# Mutating a nanobody against a cyanobacterial nucleotidyltransferase

The starting design is a 113-residue nanobody modeled against a nucleotidyltransferase from Cyanobacteriota. All structures here are computed, and every binding outcome is a prediction from a modeled interface, not a measurement.

Target: MAATIQKLATAFPLPYEQLVDFCESWEVTELALFGSILRDDFGPESDIDFLVTFAPNSHRSLLDLVKMEQQLENLLCRKVDLITKKSIEQSHNWIRRQAILDTAQVIYAT

Starting nanobody: EVQLVESGGGVVQPGGSLRLSCVASRISIRRSAMAWYRQTPGNQRDWLATIFIGGLTFYADSVKGRFTVSRDNAKNTVYLQMNSLRPEDTALYYCRDERRGYWGQGTLVTVSS

Here is the predicted structure of the unmutated complex.
């Protein structure tokens, strides 16, 4: 592996207890980080990108995803992009699909 | 009862190294994010490093490049490898189970000539 992914947002640790509560309330089974937070170019203005997997038979509307993003933005005081793993796996943009799925780092799982 | 027990603290010269251990009992750390903090007298505890269930690590700027957090879930243990130690690293070091909120009792690290 080239560089170990050890780069951090220097301003704070992630508020993990609150992230766990969030995941439980929405029946999330896996939450992962991807994008710039895992790279050297992450900064105070960078978005935080999450990849989410829900429990089997869970149905989430677009309105639910917007609510989830707003909750995470309030928690993290940063703009958040929340993407479901299902939608990325179904994406026809194979370059983006591969980049996200190969680099995502799980921070919560059941 | 649930316990997190730190060990490995001691006295070391500047530039030296120490490896701290945090052993959990009565709970499994497998699904918990685990973190290290330190505290000097009269100050609040400072966050140092976190390791998530998948192995992703985050570090405070003050220790990045010198400290490495790791985990061994089979031994129910989290480690902090501390290299290039400085006098300002002198503190009581705590581990924490970030999912459950449990704290260890701390292990003292003293860096002096």
């Amino acid at each position: 592996m080239a560089a170990t992914i050890q780069k951090l947002a220097t301003a704070f640790p992630l508020p993990y207890e609150q992230l766990v509560d969030f995941c439980e309330s929405w029946e999330v089974t896996e939450l992962a980080l991807f994008g710039s937070i895992l790279r050297d170019d992450f900064g105070p203005e960078s978005d935080i990108d999450f990849l989410v997997t829900f429990a089997p038979n869970s149905h989430r509307s677009l309105l639910d995803l917007v609510k989830m993003e707003q909750q995470l933005e309030n928690l993290l005081c940063r703009k958040v992009d929340l993407i479901t793993k299902k939608s990325i796996e179904q994406s026809h943009n194979w370059i983006r699909r591969q980049a996200i799925l190969d680099t995502a780092q799980v921070i919560y799982a059941t | 009862e649930v316990q997190l027990v730190e060990s490995g603290g001691g006295v070391v010269q500047p530039g030296g190294s120490l490896r701290l251990s945090c052993v959990a009992s009565r709970i499994s750390i497998r699904r918990s994010a685990m973190a290290w903090y330190r505290q000097t007298p009269g100050n609040q505890r400072d966050w140092l490093a976190t390791i998530f269930i998948g192995g992703l690590t985050f570090y405070a700027d003050s220790v990045k490049g010198r400290f490495t957090v790791s985990r061994d879930n089979a031994k129910n243990t989290v480690y902090l490898q501390m290299n290039s130690l400085r006098p300002e690293d002198t503190a009581l070091y705590y581990c924490r189970d970030e999912r459950r909120g449990y704290w260890g009792q701390g292990t003292l690290v003293t860096v002096s000539s």

Numbering is sequential along each chain, not by an antibody scheme.

In CDR2, the nanobody's F52 lies against target L14, Y16 and I107, and I53 covers the V106–A109 strand. L56 meets target L38 and Q105, while F58 contacts K7, L8, L33 and I37. The nanobody's A33, E98 and R99 gather around target Y16. Its R96 forms a salt bridge with target E17, and its R31 hydrogen-bonds to the backbone of target T110.

Each mutant is compared with the baseline, the best design so far.

## R31Y, F58Y and E98M

Computed for these mutations: far weaker binding. They replace the CDR1 arginine bonded to target T110, add a hydroxyl to the CDR2 ring near target L33 and I37, and remove a CDR3 charge beside target Y16. The mutant has no reliable placement, so the cause cannot be singled out.

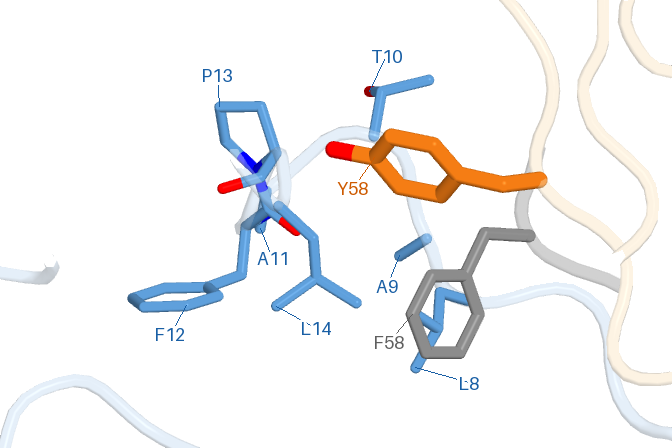
F58Y near target L8–L14, with the old side chain gray, the new one orange and target residues blue. In every panel, a dashed line is a polar contact in that particular model; the description keeps to bonds found in a majority of the models.

## F58H, Y59F and R99F

Under these mutations, the interface is predicted to become far weaker. Histidine is more polar than the phenylalanine that met target L8, L33 and I37, which may matter. However, the CDR3 arginine against target Y16 and Y108 also changes, as does Y59, which had no lasting contact. No dependable complex emerges to separate the effects.

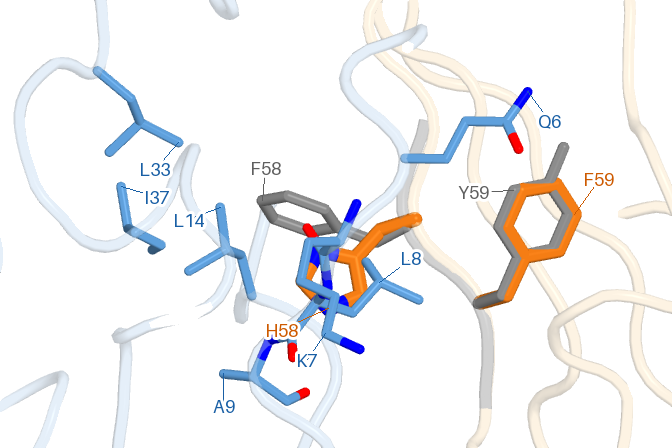
F58H and Y59F overlaid on the baseline pose, near target L14, L33 and I37.

## I53F

Following I53F, the nanobody is expected to bind far less tightly. Isoleucine fitted along target V106, I107, Y108 and A109, whereas the mutant finds no settled position. Both side chains are hydrophobic, so the likely problem is shape: a broad, rigid ring may not fit against this strand.

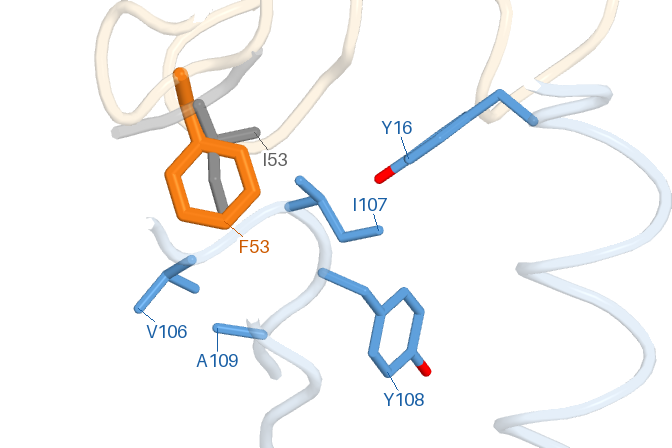
I53F beside target Y16 and V106–A109.

## F52D, Y59S and G101Y

The computed result is much weaker binding, with no trustworthy docking. F52D puts a charge where a ring met target L14, Y16 and I107, a plausible penalty. G101Y enlarges a CDR3 residue whose backbone bonded to target E17, and Y59S trims a noncontacting side chain. Any could contribute.

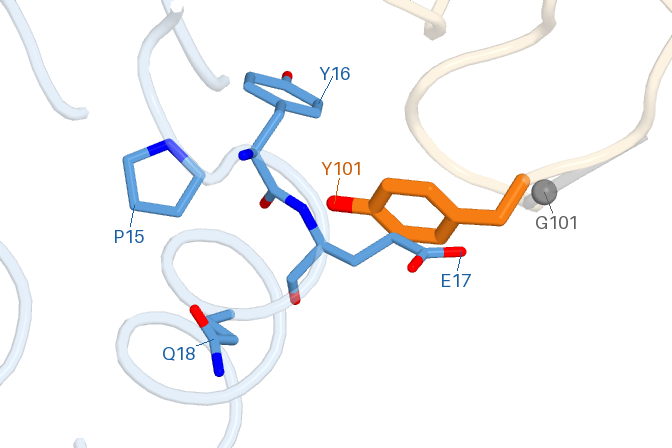
G101Y overlaid on the baseline pose, near target P15–Q18.

## R31N, A33W and R99V

Here the modeled interface becomes far weaker. Two long arginines that reached target T110, Y16 and Y108 are shortened, and CDR1's small alanine against Y16 becomes tryptophan. Crowding is a reasonable suspicion, but the placement is too uncertain to confirm it.

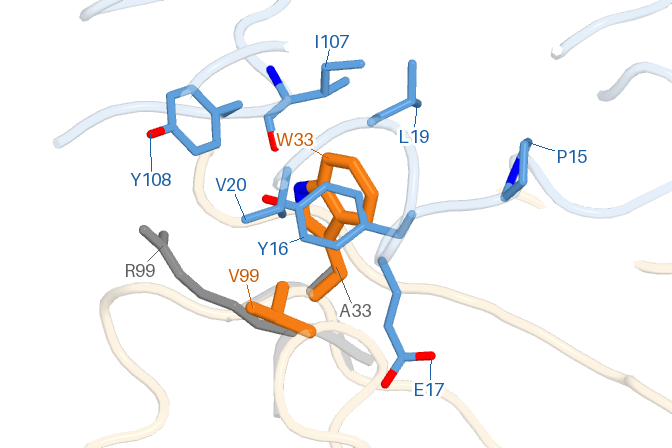
A33W and R99V overlaid on the baseline pose, around target Y16, V20 and Y108.

## R96A

Following R96A, the nanobody is predicted to bind less tightly. Alanine cannot keep the CDR3 salt bridge to target E17, and R99 also loses touch with target Y16. Framework W47 gains a contact with target F12, apparently too little to compensate. The charge pair seems useful in this baseline.

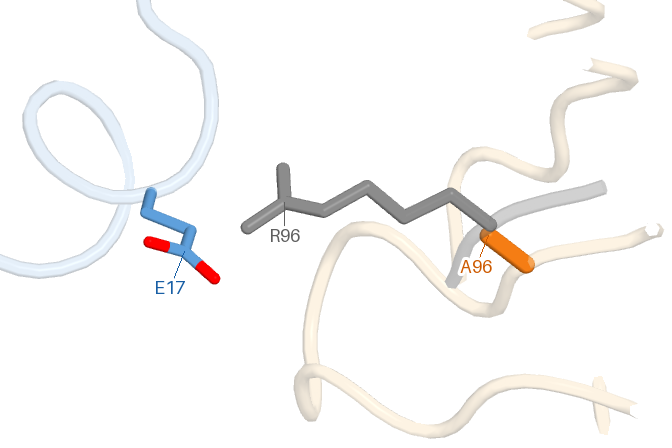
R96A and target E17.

## F58W

Computed for F58W: tighter binding. The larger ring keeps target L33 and I37 and trades K7 and L8 for F12 and L14, a more uniformly hydrophobic set of neighbors. The nanobody's G54 also gains a backbone-to-backbone hydrogen bond with target V106, suggesting CDR2 sits better against the strand. This mutant becomes the baseline.

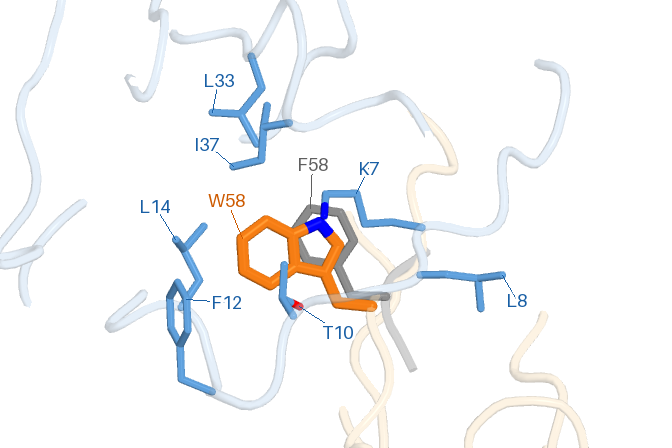
F58W among target F12, L14, L33 and I37.

## F52H

Under F52H, the interface is predicted to weaken sharply, leaving no convincing bound arrangement. Phenylalanine sat against target L14, Y16 and I107. Histidine keeps a ring, but a smaller one whose nitrogens need polar partners, which this patch probably does not supply.

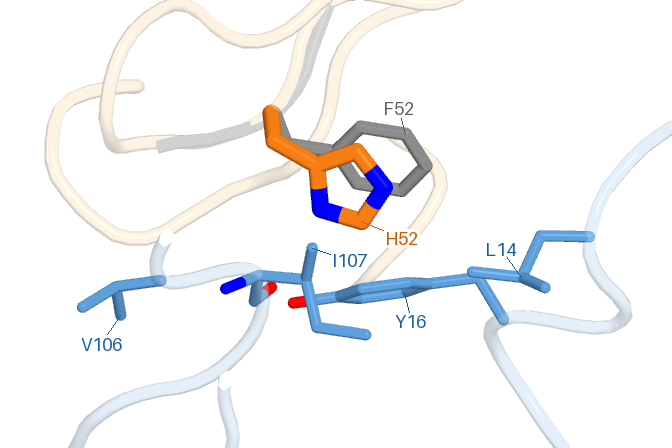
F52H overlaid on the baseline pose, near target L14, Y16 and I107.

## I53L, G54R and W58K

With these mutations, expected binding is far looser. Leucine moves the branch point against the target's V106–A109 strand, arginine replaces the glycine bonded to V106, and lysine puts a charge at the F12/L33/I37 patch. The last looks chemically costly, but no credible complex is available to check.

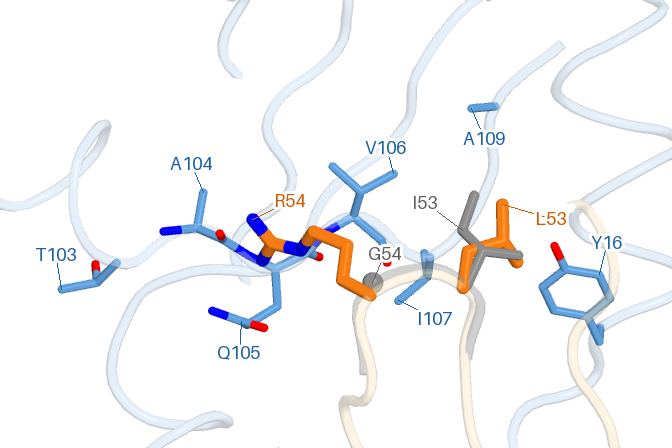
I53L and G54R overlaid on the baseline pose, along target T103–I107.

## G54D, L56F and W58R

The calculation gives far weaker binding and no stable placement. Aspartate arrives beside target V106, a bulkier ring replaces the leucine at target L38 and Q105, and arginine displaces tryptophan from its hydrophobic patch. A charge at 58 is again suspect, though not isolated.

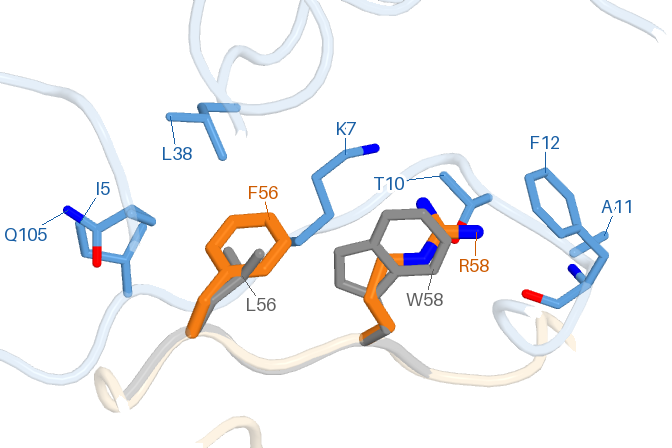
W58R and L56F overlaid on the baseline pose, near target F12, L38 and Q105.

## R31F, F52L and Y59S

Under this set, the modeled interface weakens greatly. In this baseline, R31 rests against target A109 and Y59 only grazes target T10. F52L removes the ring from target L14, Y16 and I107, so lost aromatic contact may matter, but the mutant's geometry is unresolved.

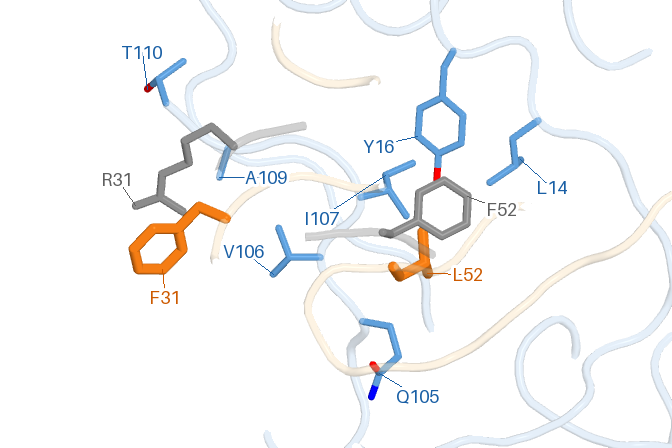
F52L and R31F near target L14, Y16, I107 and A109.

## G55R, W58M and R96H

Following these mutations, predicted binding is far weaker, without a well-defined complex. Methionine offers the target's F12/L33/I37 patch less surface than tryptophan, and short, mostly neutral histidine is unlikely to keep the salt bridge to target E17. G55 had no persistent contact, though replacing it could strain CDR2.

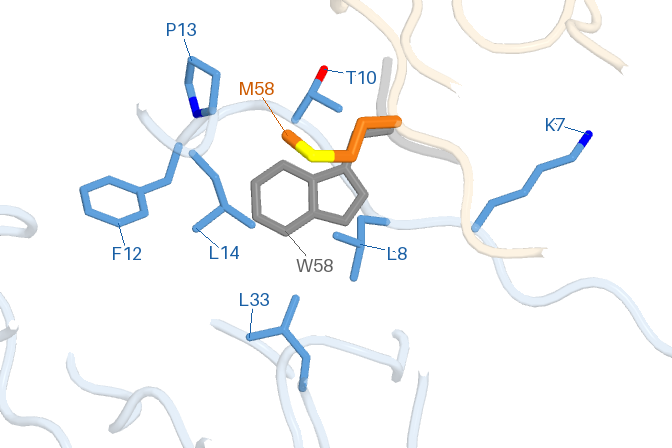
W58M near target F12, L14 and L33.

## R99L

Computed for R99L: weaker binding. In this baseline, the arginine hydrogen-bonds to the backbone of target A109. Leucine cannot do that and contacts target V20 instead, apparently an inadequate exchange.

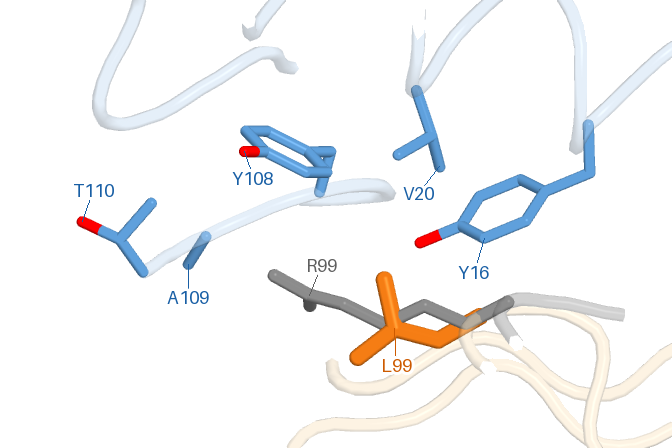
R99L near target Y16, V20 and A109.

## R31K, F52Y and G54K

Under these mutations, the interface is predicted to become stronger. K31 reaches target T110 and hydrogen-bonds to its backbone, where arginine had been touching A109. Y52 keeps the contacts with target L14, Y16 and I107, so a hydroxyl seems tolerated on a six-membered ring. K54 rests against target V106 in place of glycine's backbone bond, and R99 gains target V20. The credit cannot be divided, and all three mutations enter the baseline.

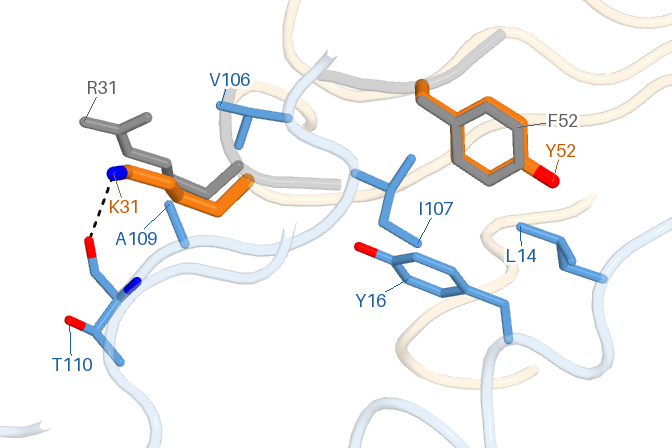
F52Y and R31K near target L14, Y16, I107 and T110.

## W58F, Y59I and R99G

Following these mutations, the nanobody is expected to bind far more tightly. F58 contacts target F12, L33 and I37, where tryptophan most recently met L14, L33 and I37. I59 makes no lasting contact. G99 merely brushes target Y16 and E17, giving up arginine's contacts with Y16, V20 and Y108.

Elsewhere, framework K64 gains a salt bridge to target D40, while K31 loses its side-chain packing against T110 and Y52 leaves L14. These contacts do not readily explain so large a gain, although glycine may let the nanobody settle differently. All three mutations are carried forward.

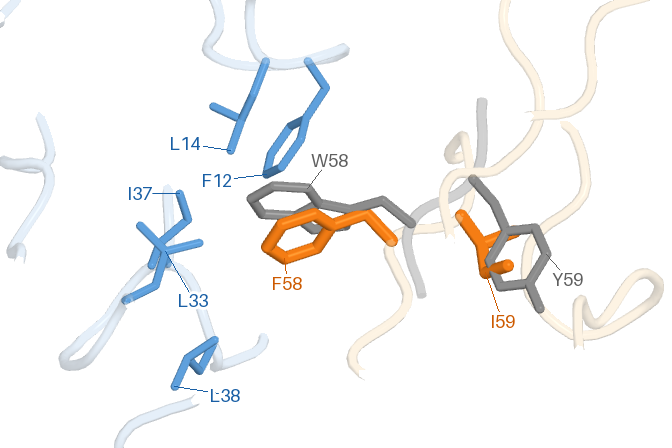
W58F and Y59I near target F12, L33 and I37.

## Y52F, K54R and G99R

The computed outcome is weaker binding. F52 regains target L14, R54 keeps V106 and adds a salt bridge to E30, and R99 meets Y16 and V20 and pairs with E24. However, F58 loses target I37. Perhaps the new charge pairs draw the nanobody away from its hydrophobic seat; they do not guarantee a better interface.

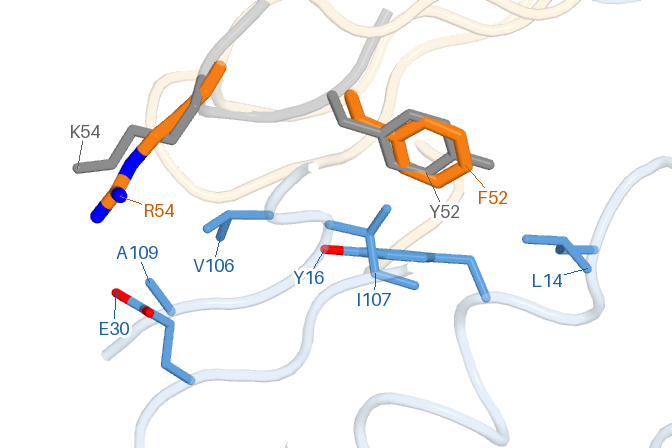
Y52F and K54R near target Y16, E30, V106 and I107.

## The final design

The best design is the W58F, Y59I and R99G mutant, predicted to bind far better than the start, with a confidently modeled interface. Its net mutations are R31K, F52Y, G54K, Y59I and R99G.

Final nanobody: EVQLVESGGGVVQPGGSLRLSCVASRISIRKSAMAWYRQTPGNQRDWLATIYIKGLTFIADSVKGRFTVSRDNAKNTVYLQMNSLRPEDTALYYCRDEGRGYWGQGTLVTVSS

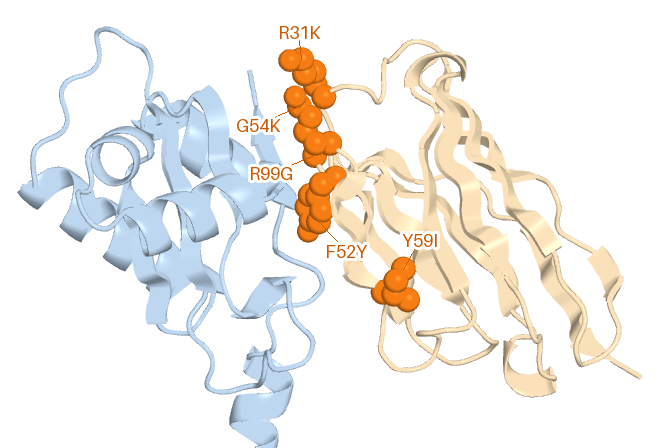
The final complex, with the target pale blue, the nanobody pale orange and side chains changed from the start as orange spheres.

## What this target wants

The predictions favor a hydrophobic CDR2 core: phenylalanine or tyrosine at 52 against target Y16 and I107, isoleucine at 53 along V106–A109, and phenylalanine or tryptophan at 58 on the F12/L33/I37 patch. The best design also keeps L56 at target L38 and Q105, W47 at F12 and P13, and A33 and E98 beside Y16.

At the edges, the favored combination has K31 bonding to target T110, K54 against V106, K64 paired with D40, and glycine at 99. R96 is worth keeping, although its salt bridge is not among the final contacts.

The clearest mutations to avoid are I53F and F52H, followed by R96A and R99L, each unfavorable alone. Polar or nonaromatic residues at 58 and extra bulk at 33 or 56 also look risky, but were tested only alongside other mutations.